Target, SRP19 from a Candidatus Lokiarchaeota archaeon: MRKKPGIRIIWPQYFDSERSWKMGRRLPEDIAIPLPTADELMQAAISLGYDAYVNPMVKYPKTWWDPPGCLLIDTMGQKKRKVMEKLVEKVVVIRKQKAKEQAAAKKKKKRKKRK

Starting nanobody (125 residues, numbered sequentially along the chain): QVQLQESGGGLVQAGGSLRLSCAASGRTLSDLNTGWFRQAPGKEREFVAAIYAPTGATKYVDSVKGRFTISRDNSKNTVYLEMNSLKPEDTAVYYCGALGPGDIRISRVKNIQYWGQGTQVTVSS

The two are predicted to dock like this:
């Protein structure tokens, strides 16, 4: 036994479309995303109903110069690859929603200025 | 070691609002996953809401989404539950719960290491 069953470490580097397999990417380039962060992965995990924790101080050994941080996630018995696929899909949705909210905030600010 | 004390419960009419507080001593709550739980008479204690360290991300049980808001005030080492649009079904003893350092499973009642004594919330129709 044991490491805690169902808790896995997921590095943002796994998801990064701008890095090679050798440098830590673990998803195919066509579903990976540019410049993923541990905080985005955390938001995605919680939105999908997982328990999770960001360890902000740890560095990925192969790329110690990258911003630090990793995600610990309770996979609830799901395979790590399936969880990663759900996470990346959710990050894309979150990024789209944030872009919409930022555009709406700009529009409100412009309308106030016109007076 | 963490000590938790809830407050803010009471009697309120349906549609009303309450704000619960969970003051902590012994450790900083911003380092721990923390949550609110409730236990109605004759029922098992159930998860209500969580706030996650260190980012402050939040999670809610479906029956309270849009009505309840969990938040944290790090300067007061206190977690809150703002409850709006209260229903008789929300009647329960509400508990603050926290995990130990490095533990993540706040949604699992059995994993909770630290509990407060509870505060009664009664919603009358």
């Amino acid at each position: 036994m044991r490491k805690k069953p169902g808790i896995r470490i997921i590095w943002p580097q796994y998801f990064d479309s701008e890095r090679s397999w050798k440098m830590g990417r673990r998803l195919p380039e066509d579903i990976a995303i540019p410049l993923p962060t541990a905080d985005e992965l955390m938001q995605a995990a919680i939105s999908l109903g997982y328990d999770a924790y960001v360890n902000p101080m740890v560095k990925y050994p192969k790329t110690w110069w990258d911003p630090p941080g990793c995600l610990l996630i309770d996979t609830m018995g799901q395979k790590k690859r399936k969880v990663m696929e759900k996470l990346v899909e959710k990050v894309v949705v979150i990024r789209k929603q944030k872009a919409k909210e930022q555009a709406a905030a700009k529009k409100k600010k412009k309308r106030k200025k016109r007076k | 070691q963490v000590q938790l004390q809830e407050s803010g419960g009471g009697l309120v009419q349906a549609g009303g609002s309450l704000r619960l507080s969970c003051a902590a001593s012994g450790r900083t709550l911003s380092d721990l996953n923390t949550g609110w739980f409730r236990q109605a008479p004759g029922k098992e204690r159930e998860f209500v809401a969580a706030i996650y360290a260190p980012t402050g991300a939040t999670k809610y049980v479906d029956s309270v989404k849009g009505r309840f808001t969990i938040s944290r005030d790090n300067s007061k080492n206190t977690v809150y539950l703002e409850m709006n649009s209260l229903k008789p079904e929300d009647t329960a003893v509400y508990y603050c719960g926290a995990l130990g350092p490095g533990d993540i499973r706040i949604s699992r009642v059995k994993n909770i290491q630290y509990w407060g004594q509870g505060t009664q919330v009664t919603v009358s129709s």

The target site comprised helical residues Asp39, Met42 and Ile46, strand residues Ile7, Ala52, Tyr53, Leu72 and Asp74, and loop residues 4–6 and 49–51. The starting binder engaged it through CDR2 and CDR3. Binding was never measured; all structures and outcomes were computed predictions. Each variant was compared with the best design so far, termed the parent sequence.

## Variant 1

Y52G/I106T altered binder Tyr52 (CDR2), which packed against target Met42, Ile46 and Asp51 and hydrogen-bonded to Asp51, and binder Ile106 (CDR3), whose backbone bonded to the same aspartate. The predicted call was sharply reduced binding. No reliable complex emerged. Losing the aromatic ring plausibly left the helix uncovered, although either substitution could have been responsible.

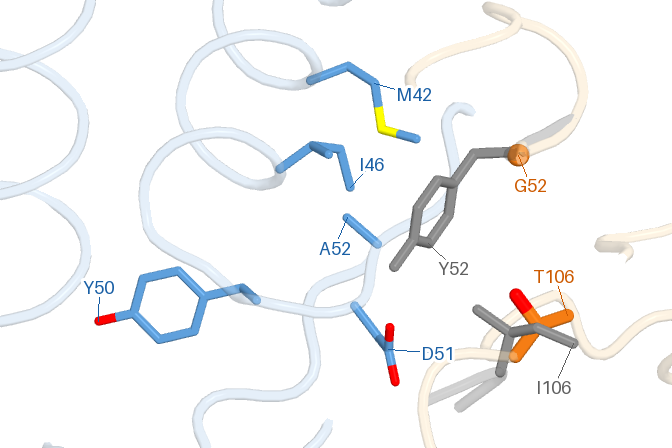
Y52G/I106T overlaid on the parent pose near target Met42, Ile46 and Asp51, with old side chains gray, new ones orange and target residues blue. Dashes in these pictures mark polar contacts in a single prediction; the description keeps to bonds found in a majority of the models.

## Variant 2

Y52G/R105K/I106K changed the same positions and binder Arg105 (CDR3), which lay against target Ile7, salt-bridged Asp74 and hydrogen-bonded to the Pro5 backbone. The modelled interaction suffered severely, and placement was uncertain. Lysine kept the charge but lacked arginine's branched hydrogen-bonding group, a possible cost beyond the missing tyrosine.

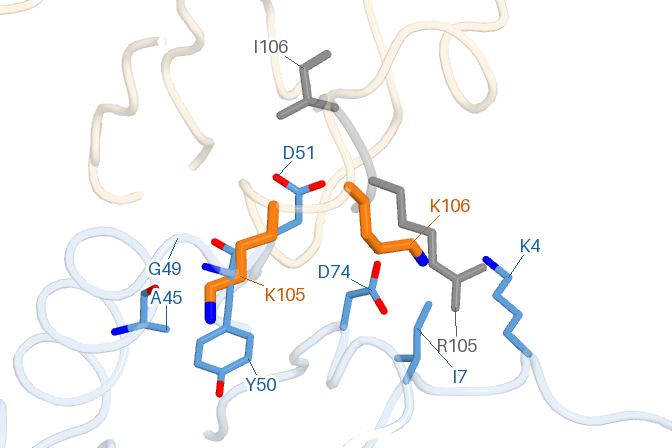
R105K/I106K overlaid on the parent pose near target Ile7, Asp51 and Asp74.

## Variant 3

I104V shortened a CDR3 side chain that touched target Ile7, Ala52, Tyr53, Ile73 and Asp74. Predicted binding went up greatly, and this became the parent sequence. Val104 contacted target Ile7, Asp51, Ala52 and Leu72, while binder Asp31 (CDR1) gained a backbone hydrogen bond to target Tyr53. Removing one carbon probably let the binder settle better against the strands.

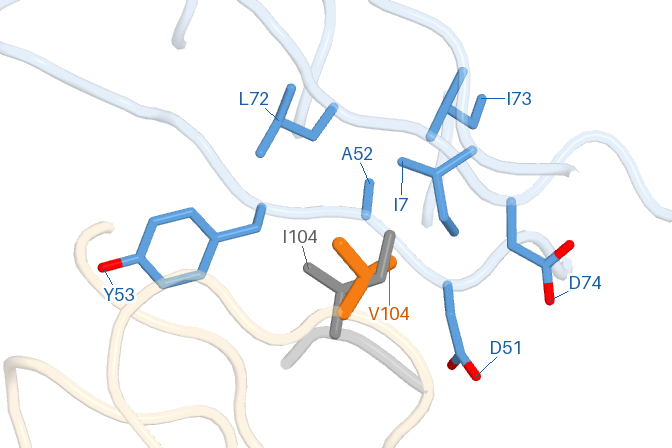
I104V among target Ile7, Ala52, Tyr53 and Leu72.

## Variant 4

Y52N/V104F replaced the binder's helix-covering tyrosine and its strand-facing valine. The pair seemed to hurt predicted binding badly, leaving no dependable pose. Phenylalanine may have crowded a space suited to valine, while asparagine offered less nonpolar surface than tyrosine.

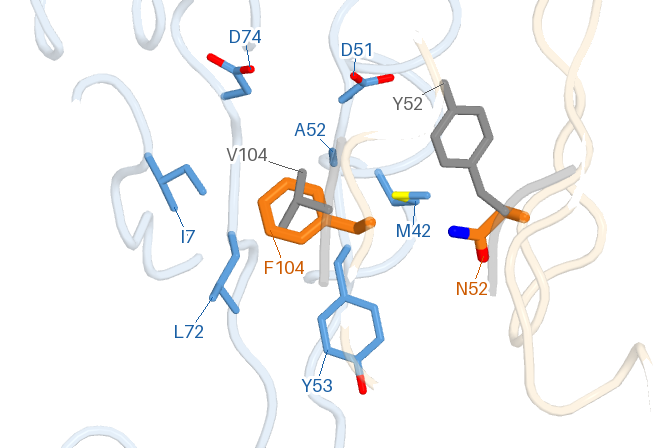
Y52N/V104F near target Ile7, Met42, Asp51 and Leu72.

## Variant 5

P54I/A57L/V104Y changed binder Val104 and two CDR2 residues: Pro54, which grazed target Val54, and Ala57, which rested on target Ile46. In the model, the variant appeared far worse at binding and could not be placed reliably. All three side chains grew, suggesting crowding, though its source was unresolved.

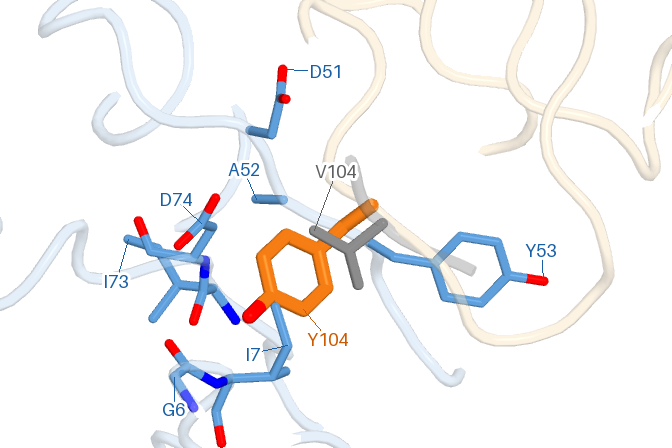
V104Y overlaid on the parent pose near target Ile7, Ala52 and Tyr53.

## Variant 6

A57G/T58K/R105K altered binder Ala57 and Thr58, which respectively packed on and brushed target Ile46, along with the Arg105 bridge to target Asp74. The prediction was a steep reduction in binding, with no settled pose. Lost packing on the helix and a weaker bridge were both plausible causes.

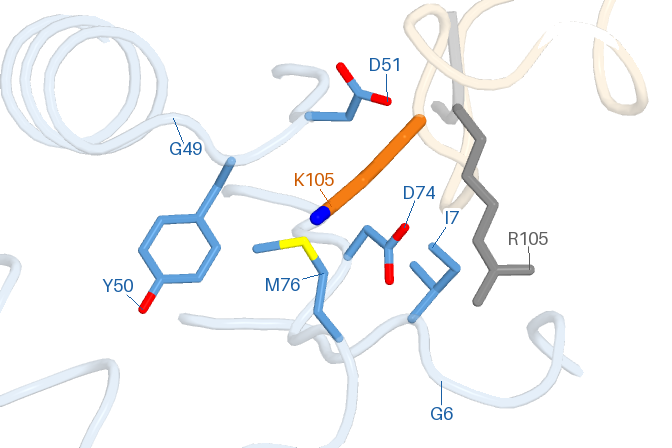
R105K overlaid on the parent pose near target Ile7 and Asp74.

## Variant 7

I106P/S107L/R108F replaced three CDR3 residues. Binder Ile106 and Ser107 made backbone hydrogen bonds to target Asp51, Ser107 added a side-chain bond, and Arg108 salt-bridged target Asp74. The computed interaction suffered heavily, and no credible complex formed. Proline lacks a backbone NH, and leucine and phenylalanine cannot pair with carboxylates, so both aspartates probably lost partners.

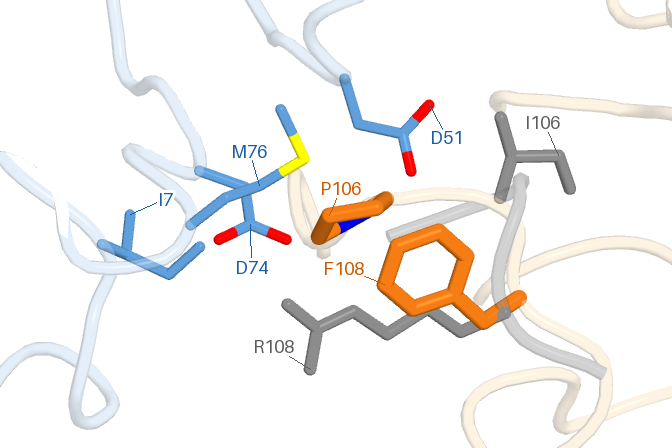
I106P/R108F overlaid on the parent pose near target Asp51 and Asp74.

## Variant 8

Y52R/I106R/R108K changed two binder partners of target Asp51 and one of Asp74. Predicted binding fell steeply, and the pose was undetermined. Positive charge near these aspartates was apparently insufficient, perhaps because arginine suited the nonpolar helix face poorly.

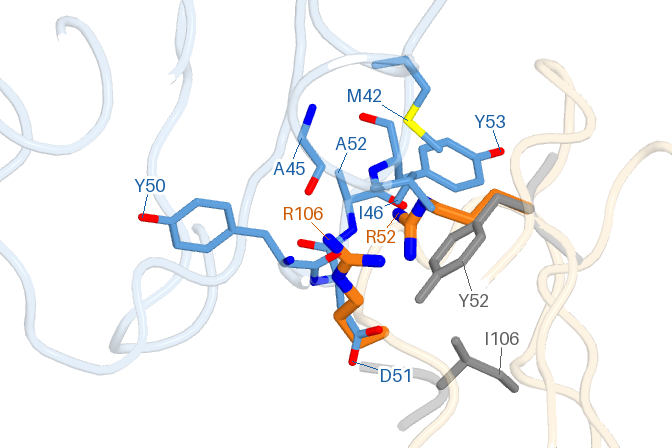
Y52R/I106R overlaid on the parent pose near target Met42, Ile46 and Asp51.

## Variant 9

A57P/N111E altered binder Ala57, against target Ile46, and Asn111 (CDR3), which had no stable target contact. The pair seemed to help predicted binding and was carried forward. Pro57 still packed on Ile46, and Glu111 salt-bridged target Lys4, while binder Asp103 lost its bridge to that lysine. A stiffer CDR2 or a better-placed charge could have explained the gain.

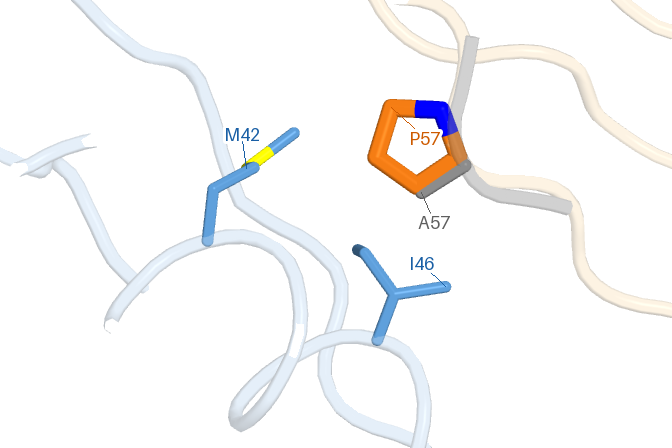
A57P beside target Met42 and Ile46.

## Variant 10

D31I/T58I/S107A changed binder Asp31, backbone-bonded to target Tyr53; Thr58, at the edge of target Ile46; and Ser107, bonded to target Asp51. The model rated the variant a much poorer binder and gave no trustworthy pose. Loss of the serine hydroxyl was one possible cause, but it was not isolated.

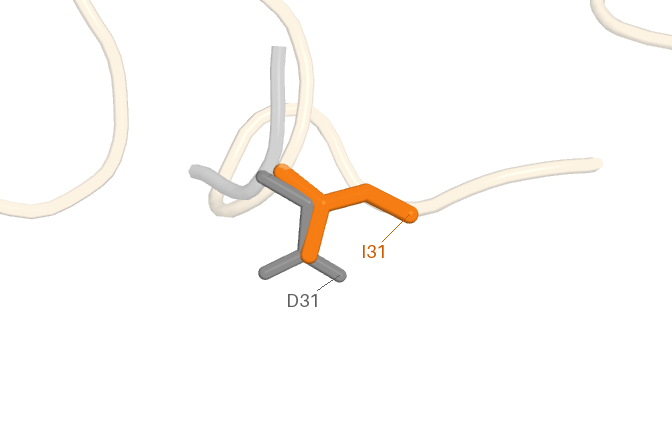
D31I overlaid on the parent pose, with no target residue near enough to draw.

## Variant 11

Y52E/G102P/I106V altered binder Tyr52 and Ile106, both bonded to target Asp51, and Gly102 (CDR3), which skimmed target Tyr53 and Leu72. Binding was predicted to be greatly reduced, with placement unresolved. Glutamate may have repelled Asp51, and proline may have distorted CDR3.

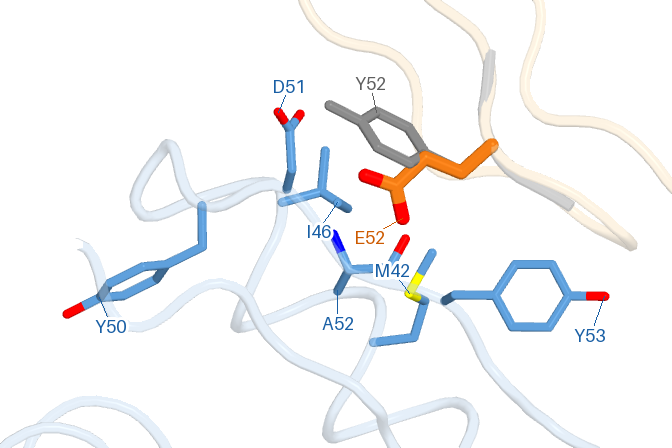
Y52E overlaid on the parent pose near target Met42, Ile46 and Asp51.

## Variant 12

T55S removed a methyl group from a CDR2 residue in marginal contact with target Asp39. The modelled interaction was essentially unaffected, and the parent sequence was retained. Ser55 only brushed target Asp39 and Met42, consistent with a peripheral position.

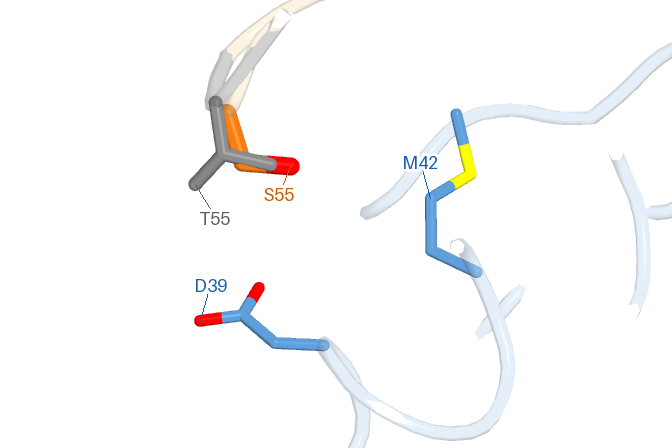
T55S beside target Asp39 and Met42.

## Variant 13

I106Y changed a binder residue that engaged target Asp51 through its backbone. Predicted binding dropped sharply, with no reliable pose. Tyrosine could in principle make the same bond, so the contacts did not explain the loss; the side chain may have mattered for CDR3 shape.

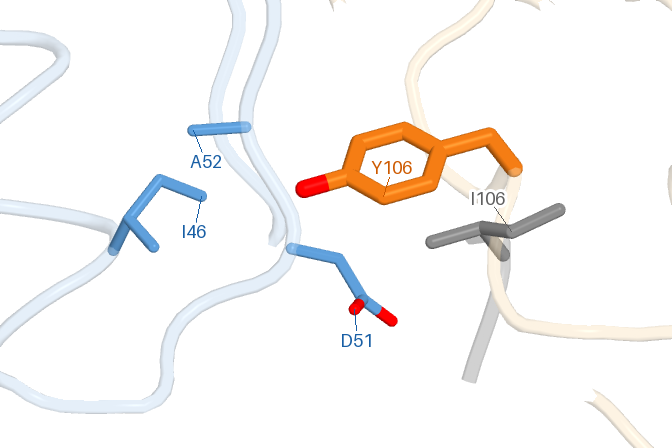
I106Y near target Ile46, Asp51 and Ala52.

## Variant 14

D31T/T55S altered binder Asp31, backbone-bonded to target Tyr53, and Thr55, which grazed target Asp39. The pair seemed not to matter for predicted binding and was not adopted. Both contacts persisted, suggesting that position 31 did not need its charge.

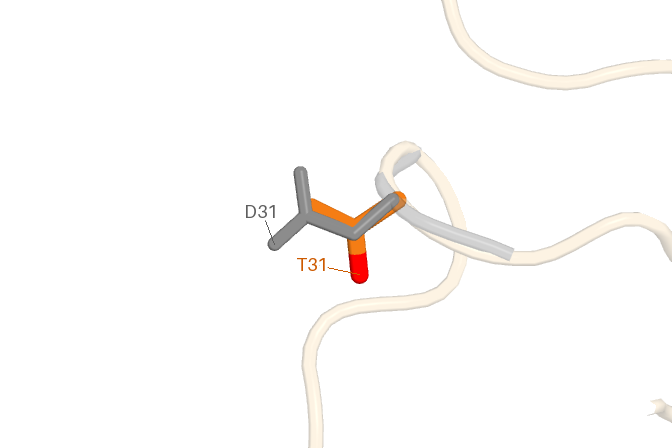
D31T, with no target residue near enough to draw.

## Variant 15

V104I restored the starting residue where valine touched target Ile7, Asp51, Ala52 and Leu72. In the model, this left the binder worse at binding. Ile104 reached target Tyr53, Ile73 and Asp74, but binder Asp31 lost its backbone bond to Tyr53. Mirroring variant 3, this suggested that the extra carbon held CDR1 away from the strand.

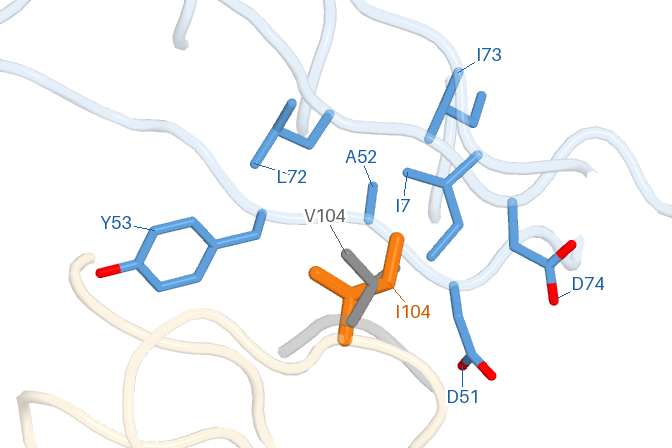
V104I among target Ile7, Tyr53, Leu72 and Asp74.

## Variant 16

Y52N/R105G replaced the binder tyrosine spanning target Met42, Ile46 and Asp51 and the arginine spanning Pro5, Ile7 and Asp74. The predicted call was much weaker binding. Asn52 still touched Met42 and Ile46 but not Asp51, which Gly105 merely grazed. Binder Asp31 and Ile106 lost their backbone bonds, and binder Lys59 stopped packing on target Gly49, suggesting that the whole interface had loosened.

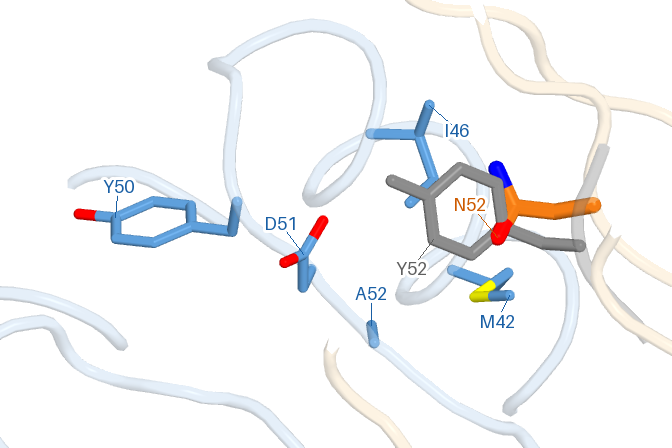
Y52N beside target Met42, Ile46 and Asp51.

## Variant 17

D31T/L32I/P54G changed binder Asp31, backbone-bonded to target Tyr53; Leu32 (CDR1), without a lasting contact; and Pro54, by then packed against target Val54. The computed interaction benefited, and this became the parent sequence. Thr31 kept the bond, Ile32 brushed target Tyr53, and Gly54 made no stable contact, while binder Ala53 gained packing on that tyrosine. Given variant 14, the gain more likely came from L32I or P54G, perhaps by letting CDR2 shift.

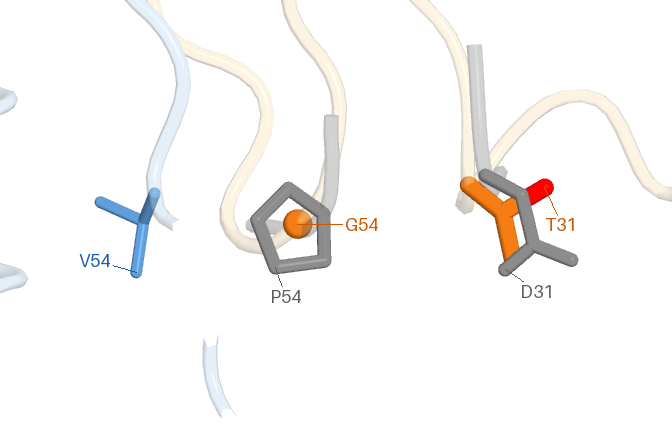
D31T/P54G, with target Val54.

## Variant 18

T31I/N33Y altered two CDR1 residues: Thr31, backbone-bonded to target Tyr53, and Asn33, hydrogen-bonded to the target Ala52 backbone. Predicted binding went far down, and no convincing pose remained. Tyrosine may have been too large to replace the asparagine bond, although Ile31, also present in variant 10, could have contributed.

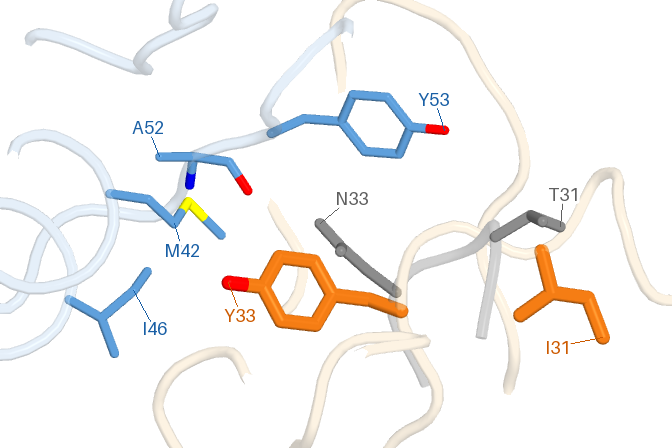
T31I/N33Y overlaid on the parent pose near target Ala52 and Tyr53.

## Variant 19

Y52W/R105H/S107P replaced binder Tyr52 and Ser107, both bonded to target Asp51, and Arg105, bridged to target Asp74. The combination seemed to hurt predicted binding severely and yielded no dependable complex. Both hydroxyls and a backbone NH were removed, and histidine was probably too short and too weakly charged to replace arginine.

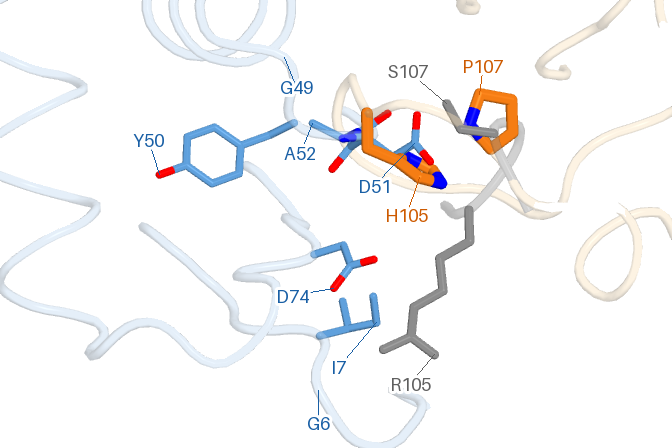
R105H/S107P overlaid on the parent pose near target Ile7, Asp51 and Asp74.

## Final design

Variant 17 was the best overall, carrying D31T/L32I/P54G/A57P/I104V/N111E. It had a confidently modelled interface and was predicted to bind far better than the starting nanobody.

Final sequence: QVQLQESGGGLVQAGGSLRLSCAASGRTLSTINTGWFRQAPGKEREFVAAIYAGTGPTKYVDSVKGRFTISRDNSKNTVYLEMNSLKPEDTAVYYCGALGPGDVRISRVKEIQYWGQGTQVTVSS

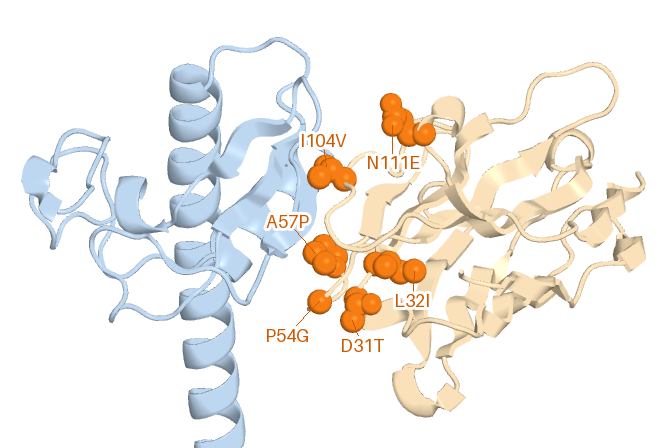
The final complex, with the target pale blue, the binder pale orange and side chains differing from the start as orange spheres.

The predictions favored polar partners for the target's two central aspartates. Asp51 was held by binder Tyr52, Lys59, Ser107 and the Ile106 backbone, and Asp74 by binder Arg105 and Arg108. Binder Tyr52 and compact Pro57 covered the nonpolar Met42/Ile46 helix face. Along the target's Ala52–Tyr53 strand, binder Asn33 and the backbones of Thr31 and Gly102 supplied hydrogen bonds, and Ala53 added packing. The bridge from binder Glu111 to target Lys4 was not among the final contacts.

The clearest predicted preference was for a small nonpolar side chain at binder position 104, facing target Ile7 and Leu72, where valine outperformed isoleucine. Binder position 55 tolerated serine, and position 31 accepted aspartate or threonine. The predictions argued against tyrosine at binder position 106 and, less specifically because the substitutions came in combinations, against aromatics at 104, isoleucine at 31, and replacement of binder Asn33, Tyr52, Arg105, Ser107 or Arg108.